Interviewer: The target is a bacterial protein described as putative restriction endonuclease-like, with this sequence: MALLDKAKKLRKNSTCMETKIWHSLRSRRFQGFKFRRQCPLENYIVDFVCIEKKIIIEIDGGQHNDFGQQEYDNKRTDYLNHLGYEVLRFWNDEVQQQFDLVMDVIYRCLIKDV

The starting binder is a nanobody: EVQLVESGGGLVQPGGSLRLSCAASGRTISTYAMAWYRQAPGKGRELVAGILRDGSTDYADSVKGRFTISRDNAKNTLYLQMNSLRPEDTAVYYCAAGLSAHTSFERLREPFVFYWGQGTLVTVSS

This is the structural model for those sequences.
Amino acid sequence: MALLDKAKKLRKNSTCMETKIWHSLRSRRFQGFKFRRQCPLENYIVDFVCIEKKIIIEIDGGQHNDFGQQEYDNKRTDYLNHLGYEVLRFWNDEVQQQFDLVMDVIYRCLIKDV
Amino acid sequence: EVQLVESGGGLVQPGGSLRLSCAASGRTISTYAMAWYRQAPGKGRELVAGILRDGSTDYADSVKGRFTISRDNAKNTLYLQMNSLRPEDTAVYYCAAGLSAHTSFERLREPFVFYWGQGTLVTVSS
Repeated sequence: MALLDKAKKLRKNSTCMETKIWHSLRSRRFQGFKFRRQCPLENYIVDFVCIEKKIIIEIDGGQHNDFGQQEYDNKRTDYLNHLGYEVLRFWNDEVQQQFDLVMDVIYRCLIKDV
Repeated sequence: EVQLVESGGGLVQPGGSLRLSCAASGRTISTYAMAWYRQAPGKGRELVAGILRDGSTDYADSVKGRFTISRDNAKNTLYLQMNSLRPEDTAVYYCAAGLSAHTSFERLREPFVFYWGQGTLVTVSS
């Protein structure tokens, strides 16, 4: 399988899980909280954000690049934390296989000041 | 997905030591906040120790100074060093992982635990 085909499949799967999450969050469906998707925040575009509660949700499709991706994720998370946001990062397979638990984690973060 | 397998439990005399291991597979544990829980006979599960992604640790008051949580990212393994063991430490010990690697240990409480191991029994008895 060509490397380009693998990358295309990963992007497609990530989009599917992002859509699944968005259908639950949009239009204040999730306990009345307002979420935005693909939202610019300074130097980054985030998958989902509730500005009122300063919660960011990220759906990650890359499962193989643990060292280089860890450095990127740490820098990104540190920057967003500096702006006052809590970042919740989920893998595609976690969203697919344990959707109800993912949504419960998101809910619990929205209702607590931590 | 992440699979967690505990080992290192057993029978030990009061005052003794044990080291528990939790081997993780499927994903790198460095992206998770990790914890050890325990459940004594007839009681609910309790959080014993936690370690956040940044390496910060916290402990239940009952084990502070005696237990040490640590993580070896290269071996993808979580540890619990238990010293000065007491009969009240007798329990099944569980490895646990949360989905969020925040700076808050509240995110290691049960609504935020996403993966559980099968448990390993520790018995402290003379």

Numbering runs sequentially along each chain, with no antibody scheme. Where do the two meet?

Designer: The site spans target strand residues Glu86 to Trp91 and the neighbouring helices. Binder CDR1 faces the target's acidic Asp93 and Glu94, while CDR3 covers a largely nonpolar target surface that includes Phe90, Leu101, Val102 and Val105. All the structures, and the effect of every substitution, are computed predictions rather than measurements.

Interviewer: Each variant is compared with the reference, the best design so far. What does Y32H do in CDR1, where the tyrosine hydrogen bonds to target Glu94?

Designer: Predicted affinity is lower. The variant has no reliable pose, so I can only infer that the shorter histidine struggles to reach the carboxylate. The binder keeps Tyr32.

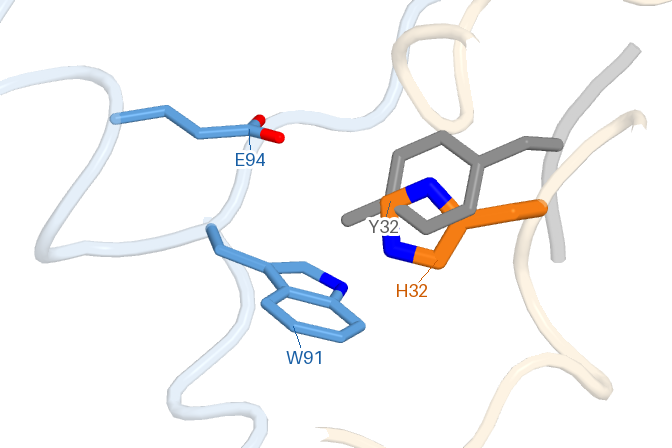
Y32H beside target Trp91 and Glu94, with the old side chain in gray, the new in orange and target residues in blue. In every panel, a dashed line is a polar contact in that particular model; only those that persist from model to model count as bonds in the text.

Interviewer: Nearby, binder Ser30 hydrogen bonds to target Gln70. How does S30T compare?

Designer: It lowers predicted affinity, and the binder's placement is uncertain. Threonine retains a hydroxyl, so its extra methyl may crowd the loop or turn that hydroxyl away. Serine stays.

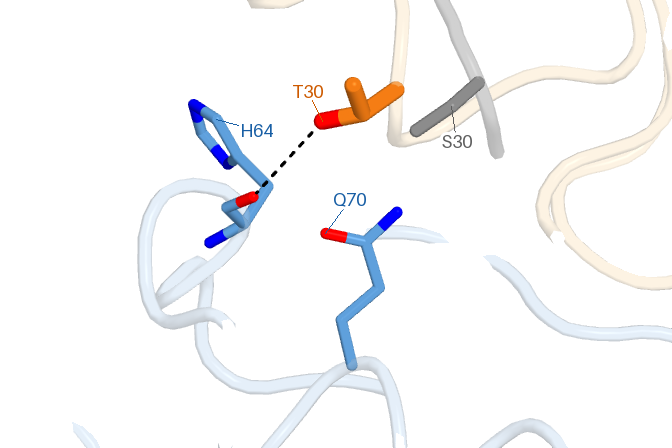
S30T with target His64 and Gln70.

Interviewer: In CDR3, Phe114 rests against target Glu94, Gln98, Leu101 and Val102. What about F114S?

Designer: Predicted affinity falls, so the reference is unchanged. There is no dependable structure to inspect, but a small polar serine would probably leave the target's leucine and valine poorly covered.

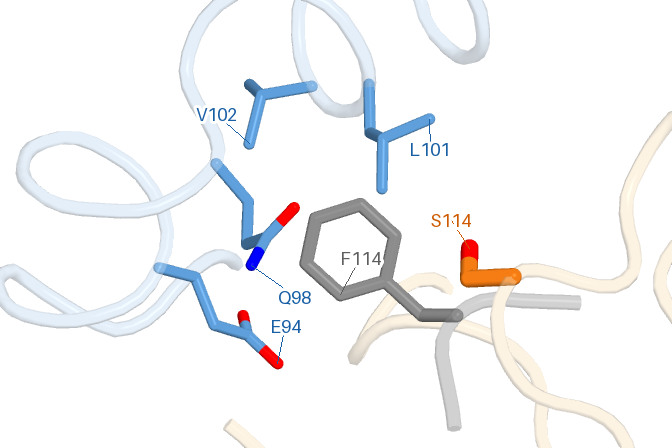
F114S with target Glu94, Gln98, Leu101 and Val102.

Interviewer: L99V shortens a CDR3 side chain that lies against target Phe90. What follows?

Designer: Predicted affinity is higher, and this variant becomes the reference. The valine keeps that contact and also meets target Val105, although binder Ser30 loses its hydrogen bond to target Gln70. A compact branched side chain may settle more easily into this hydrophobic surface.

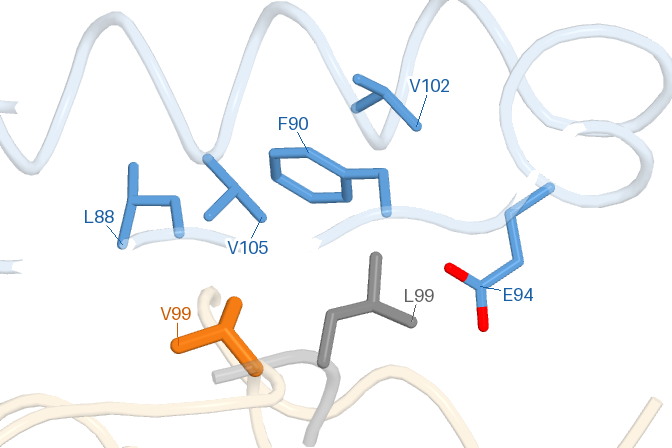
L99V among target Leu88, Phe90, Val102 and Val105.

Interviewer: Tyr115 in CDR3 both leans on target Glu94 and hydrogen bonds to it. What happens with Y115K?

Designer: The variant has lower predicted affinity and is set aside. Its pose is unresolved. Lysine could in principle pair with glutamate, but a flexible chain may be a poor replacement for a ring that holds a hydroxyl in position.

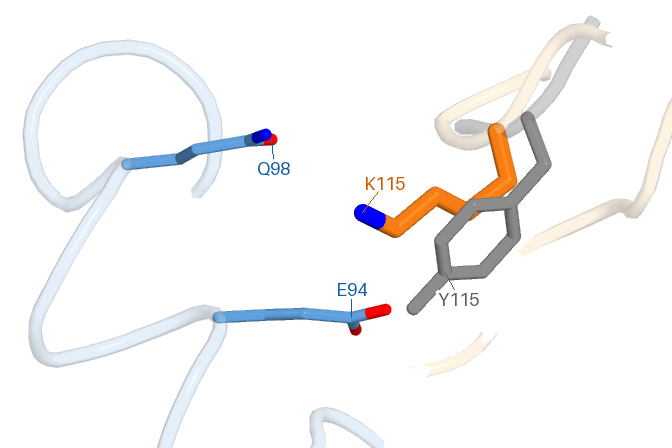
Y115K beside target Glu94 and Gln98.

Interviewer: Binder Phe114 now touches target Phe90 as well as its earlier partners. How does F114W fare?

Designer: Predicted affinity is lower, so phenylalanine remains. No trustworthy pose emerges, though the larger indole may simply exceed the space available.

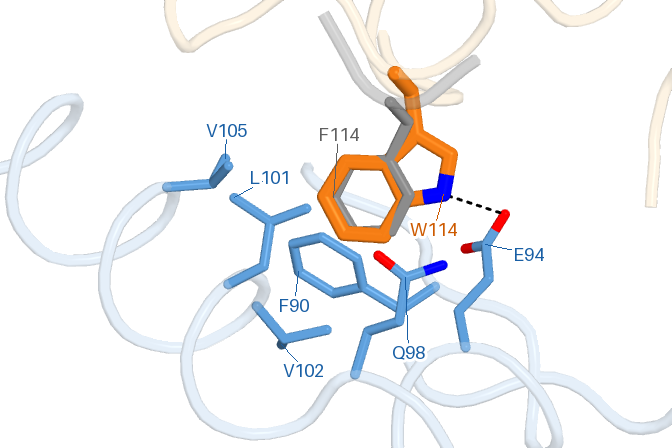
F114W with target Phe90, Glu94, Leu101, Val102 and Val105.

Interviewer: And Y115W, replacing the binder tyrosine that bonds to target Glu94?

Designer: Here predicted affinity is far lower, and the substitution is dropped. The contacts cannot be read with confidence. Tryptophan is bulkier and has its hydrogen bond donor in a different place, which plausibly spoils the fit against the glutamate.

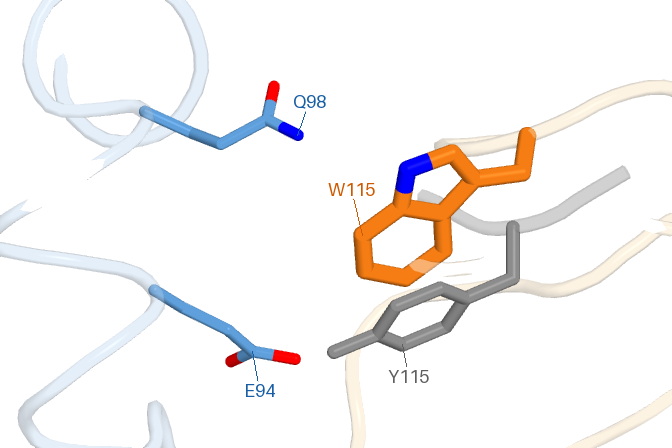
Y115W beside target Glu94 and Gln98.

Interviewer: Ala101 in CDR3 only grazes target Thr77 and Val87. What does A101N do?

Designer: Predicted affinity is about the same, and the reference keeps alanine. The asparagine lies against target Thr77 and Arg89, but the cost of taking its amide out of water may cancel any benefit from the added contact.

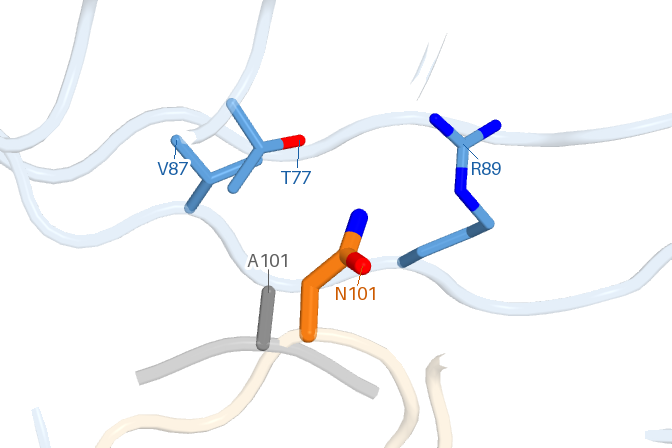
A101N with target Thr77, Val87 and Arg89.

Interviewer: Its neighbour in the loop, His102, makes only slight contact with target Glu86. What about H102S?

Designer: That raises predicted affinity, and it joins L99V in the reference. The serine just brushes target Glu86 and Val87, so the contacts do not explain the gain. Perhaps a small polar residue is easier to accommodate beside the strand.

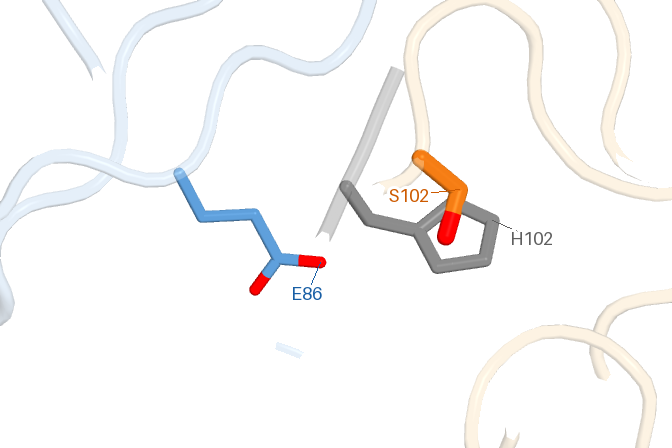
H102S beside target Glu86.

Interviewer: Arg107 in CDR3 forms a salt bridge with target Glu86 and presses against that residue and target Cys109. How does R107L compare?

Designer: Predicted affinity is much higher, making this the new reference. The leucine sits against target Val105 and Arg108. Around it, binder Glu106 gains a salt bridge to target Arg108, binder Phe112 meets target Asp104, and binder Phe114 gains a backbone hydrogen bond to target Gln98. Binder Pro111 loses its contact with target Arg108. My inference is that a hydrophobic side chain seats the loop better along the helix, outweighing the lost charge pair.

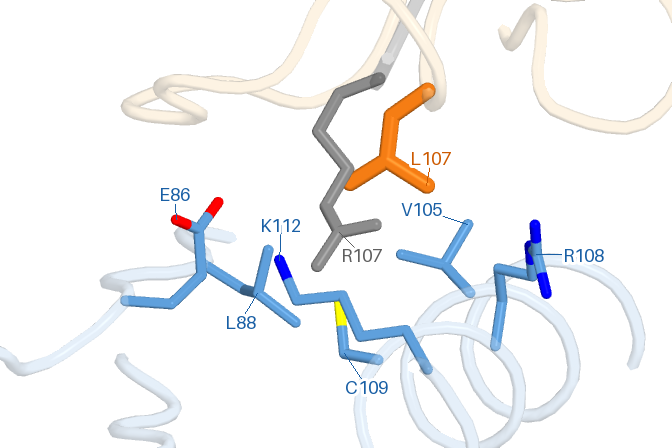
R107L with target Glu86, Val105, Arg108 and Cys109.

Interviewer: In CDR1, Arg27 lies on target Trp91 and now forms salt bridges with target Asp93 and Glu94. What does R27Y do?

Designer: Predicted affinity drops sharply, so arginine stays. The tyrosine merely skims target His64. Binder Tyr32 and Arg53 also lose hydrogen bonds to target Glu94 and Asn81, respectively, and binder Ala101 comes off target Arg89. Removing the positive charge seems to unsettle more than its own corner of the interface.

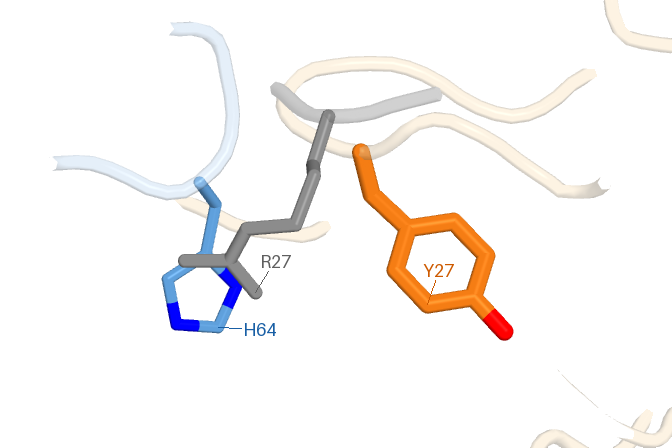
R27Y near target His64, with the old binder laid onto the new pose.

Interviewer: What if R27F replaces that same arginine beside the target's tryptophan and acidic pair?

Designer: Again predicted affinity is far lower, and the reference holds. The ring settles against target His64, to which binder Gly26 gains a backbone hydrogen bond. Meanwhile binder Val99 loses contact with target Leu88, and binder Ala101 with target Arg89. The new interactions apparently cannot make up for the salt bridges.

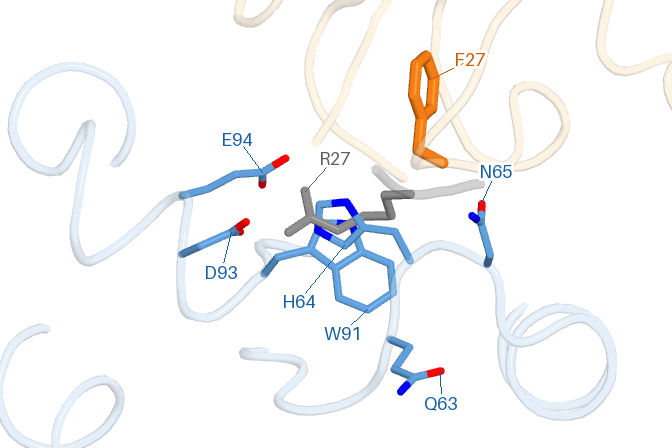
R27F with target His64, Trp91, Asp93 and Glu94.

Interviewer: R27L exchanges the salt-bridging arginine for an aliphatic side chain. How does it fare?

Designer: Its predicted affinity is lower, though by less than with the aromatic residues, and it is not kept. Leucine scarcely reaches target His64. All these replacements are neutral, which suggests that the acidic patch favors a positive partner here.

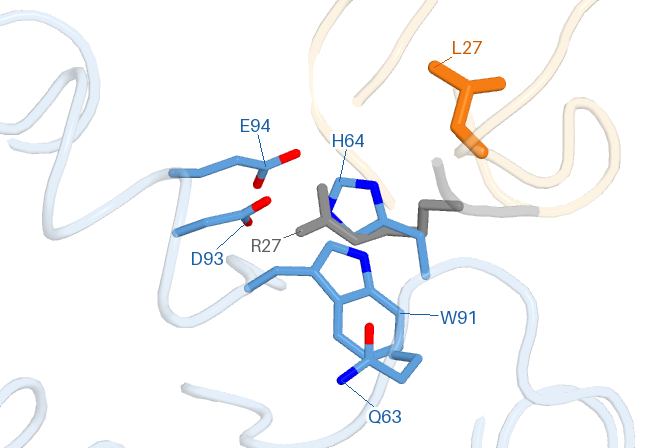
R27L with target His64, Trp91, Asp93 and Glu94.

Interviewer: Binder Tyr115 still rests on target Glu94 and hydrogen bonds to it. What about Y115D?

Designer: Predicted affinity is much lower, so tyrosine is retained. Aspartate puts a negative charge close to that glutamate, which also loses its hydrogen bond from binder Tyr32. Repulsion probably contributes, but the lysine and tryptophan variants suggest that tyrosine's shape and hydroxyl matter too.

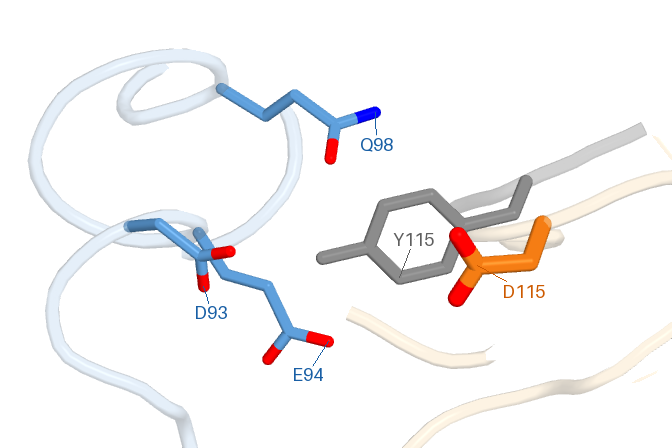
Y115D beside target Asp93, Glu94 and Gln98.

Interviewer: In the current reference, binder Ala101 sits against target Val87 and Arg89. What happens with A101G?

Designer: Predicted affinity is higher, and glycine is carried forward. It only lightly touches target Glu86, Val87 and Leu88, but binder Thr103 now rests on that glutamate. Binder Arg53 loses its hydrogen bond to target Asn81. Since asparagine's extra contacts bring no gain in the earlier reference, backbone freedom may matter more here than side chain packing.

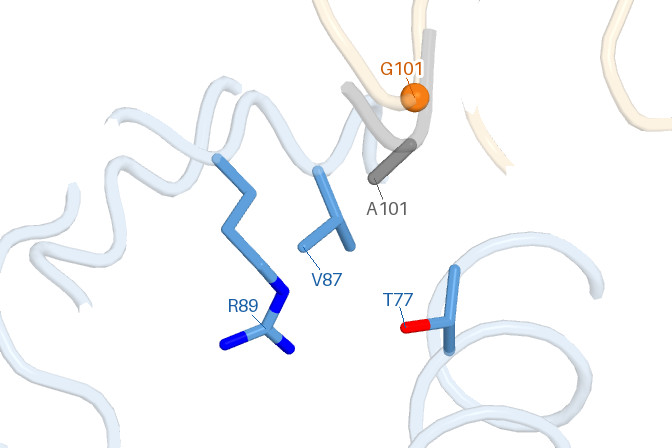
A101G with target Thr77, Val87 and Arg89.

Interviewer: Besides resting on target Glu86, Thr103 in CDR3 hydrogen bonds to it through both backbone and side chain. What does T103R change?

Designer: Predicted affinity is essentially unchanged, so threonine stays. Arginine keeps the backbone bond and the packing, gives up the side chain bond, and reaches target Asn81, touching it and hydrogen bonding to its backbone. The exchange looks roughly even.

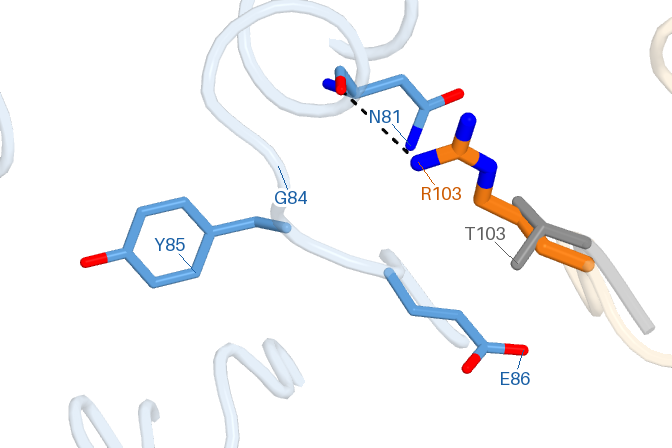
T103R with target Asn81, Gly84, Tyr85 and Glu86.

Interviewer: Val113 in CDR3 has only a glancing contact with target Leu101. How does V113W compare?

Designer: It gives far lower predicted affinity and is left out. The tryptophan hardly touches that leucine either. Binder Phe112 and Phe114 gain packing against target Leu101 and Gln98, respectively, but binder Thr103 loses its hydrogen bonds and packing with target Glu86. The bulk may shift CDR3 and pull another part of the loop off the strand.

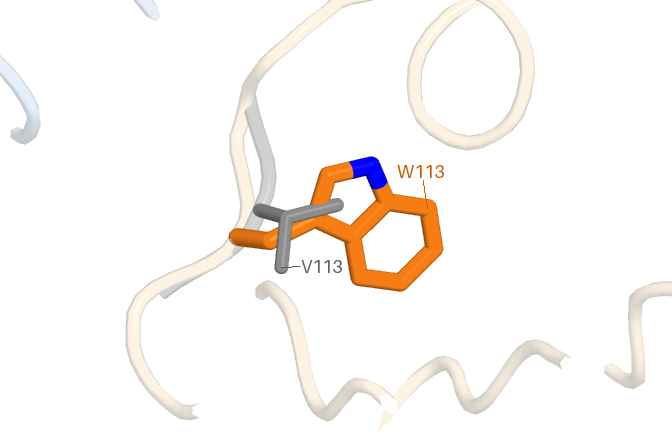
V113W, with no target residue close enough to be drawn.

Interviewer: Arg53 in CDR2 now hydrogen bonds to the backbone and side chain of target Asn74, lies on target Thr77 and forms a salt bridge with target Asp78. What about R53N?

Designer: Predicted affinity is lower, and the reference keeps arginine. Asparagine makes only faint contact with target Thr77. Being shorter and uncharged, it probably cannot span the gap to this helix or replace the charge pair.

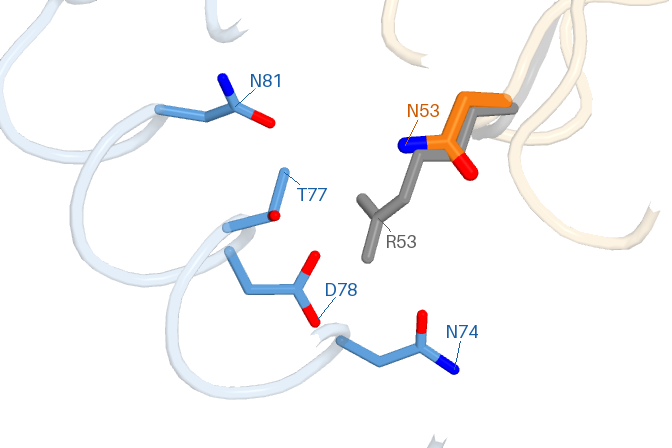
R53N with target Asn74, Thr77, Asp78 and Asn81.

Interviewer: Binder Phe114 now nestles among target Phe90, Glu94, Leu101, Val102 and Val105, with a backbone hydrogen bond to target Gln98. What does F114L do?

Designer: Predicted affinity stays about level, and phenylalanine is kept. Leucine preserves the backbone bond but packs only against target Leu101, so the contacts alone do not explain the tie. Taken with serine and tryptophan, it suggests that moderate size and hydrophobicity matter more than an aromatic ring.

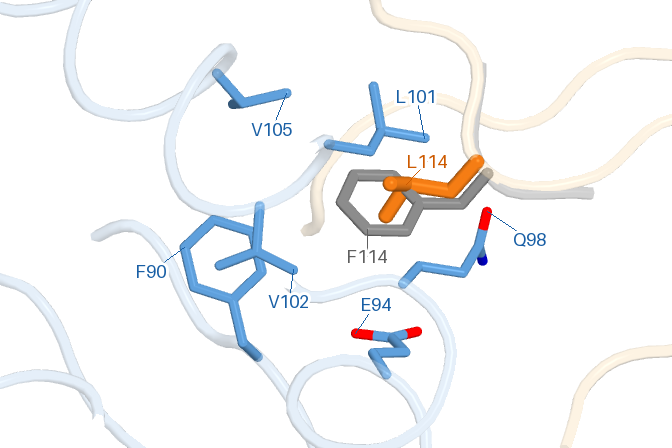
F114L among target Phe90, Glu94, Gln98, Leu101, Val102 and Val105.

Interviewer: Which design ranks highest overall?

Designer: The one carrying L99V, A101G, H102S and R107L: EVQLVESGGGLVQPGGSLRLSCAASGRTISTYAMAWYRQAPGKGRELVAGILRDGSTDYADSVKGRFTISRDNAKNTLYLQMNSLRPEDTAVYYCAAGVSGSTSFELLREPFVFYWGQGTLVTVSS

Its predicted affinity is far higher than that of the start, and its interface is modelled with confidence. Binder Ser100 pairs backbone to backbone with target Arg89, and binder Ser102 now hydrogen bonds to target Glu86. One possible strain is that binder Arg109 sits near the like charge of target Arg108.

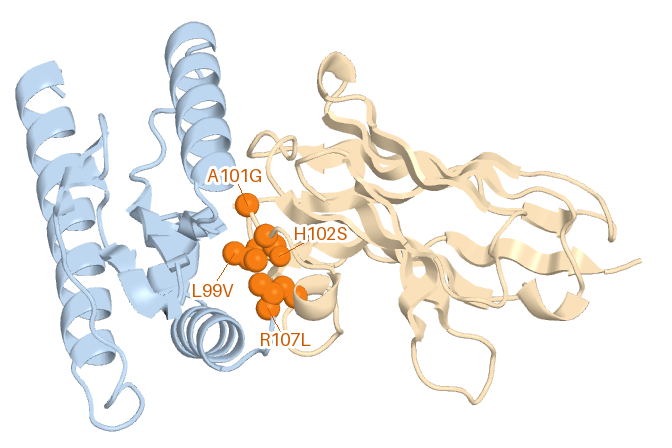
The whole final complex, with the target in pale blue, the binder in pale orange and side chains that differ from the start as orange spheres.

Interviewer: So what does this target want from a binder?

Designer: Around the target's Trp91, Asp93 and Glu94, the predictions favor arginine at binder position 27 and hydrogen bonding tyrosines at 32 and 115. They also favor a long, positive arginine at binder position 53, reaching target Asp78.

Over the hydrophobic surface around target Val105, they favor nonpolar binder residues: valine at 99, leucine at 107, and phenylalanine or leucine at 114. Along the target strand, they prefer glycine at binder position 101 and serine at 102, with either threonine or arginine at 103 holding target Glu86.

In the binder, they argue against neutral hydrophobic residues at 27, threonine at 30, histidine at 32, asparagine at 53, tryptophan anywhere from 113 to 115, and serine at 114. They also disfavor a charged residue at 115, especially an acid facing target Glu94.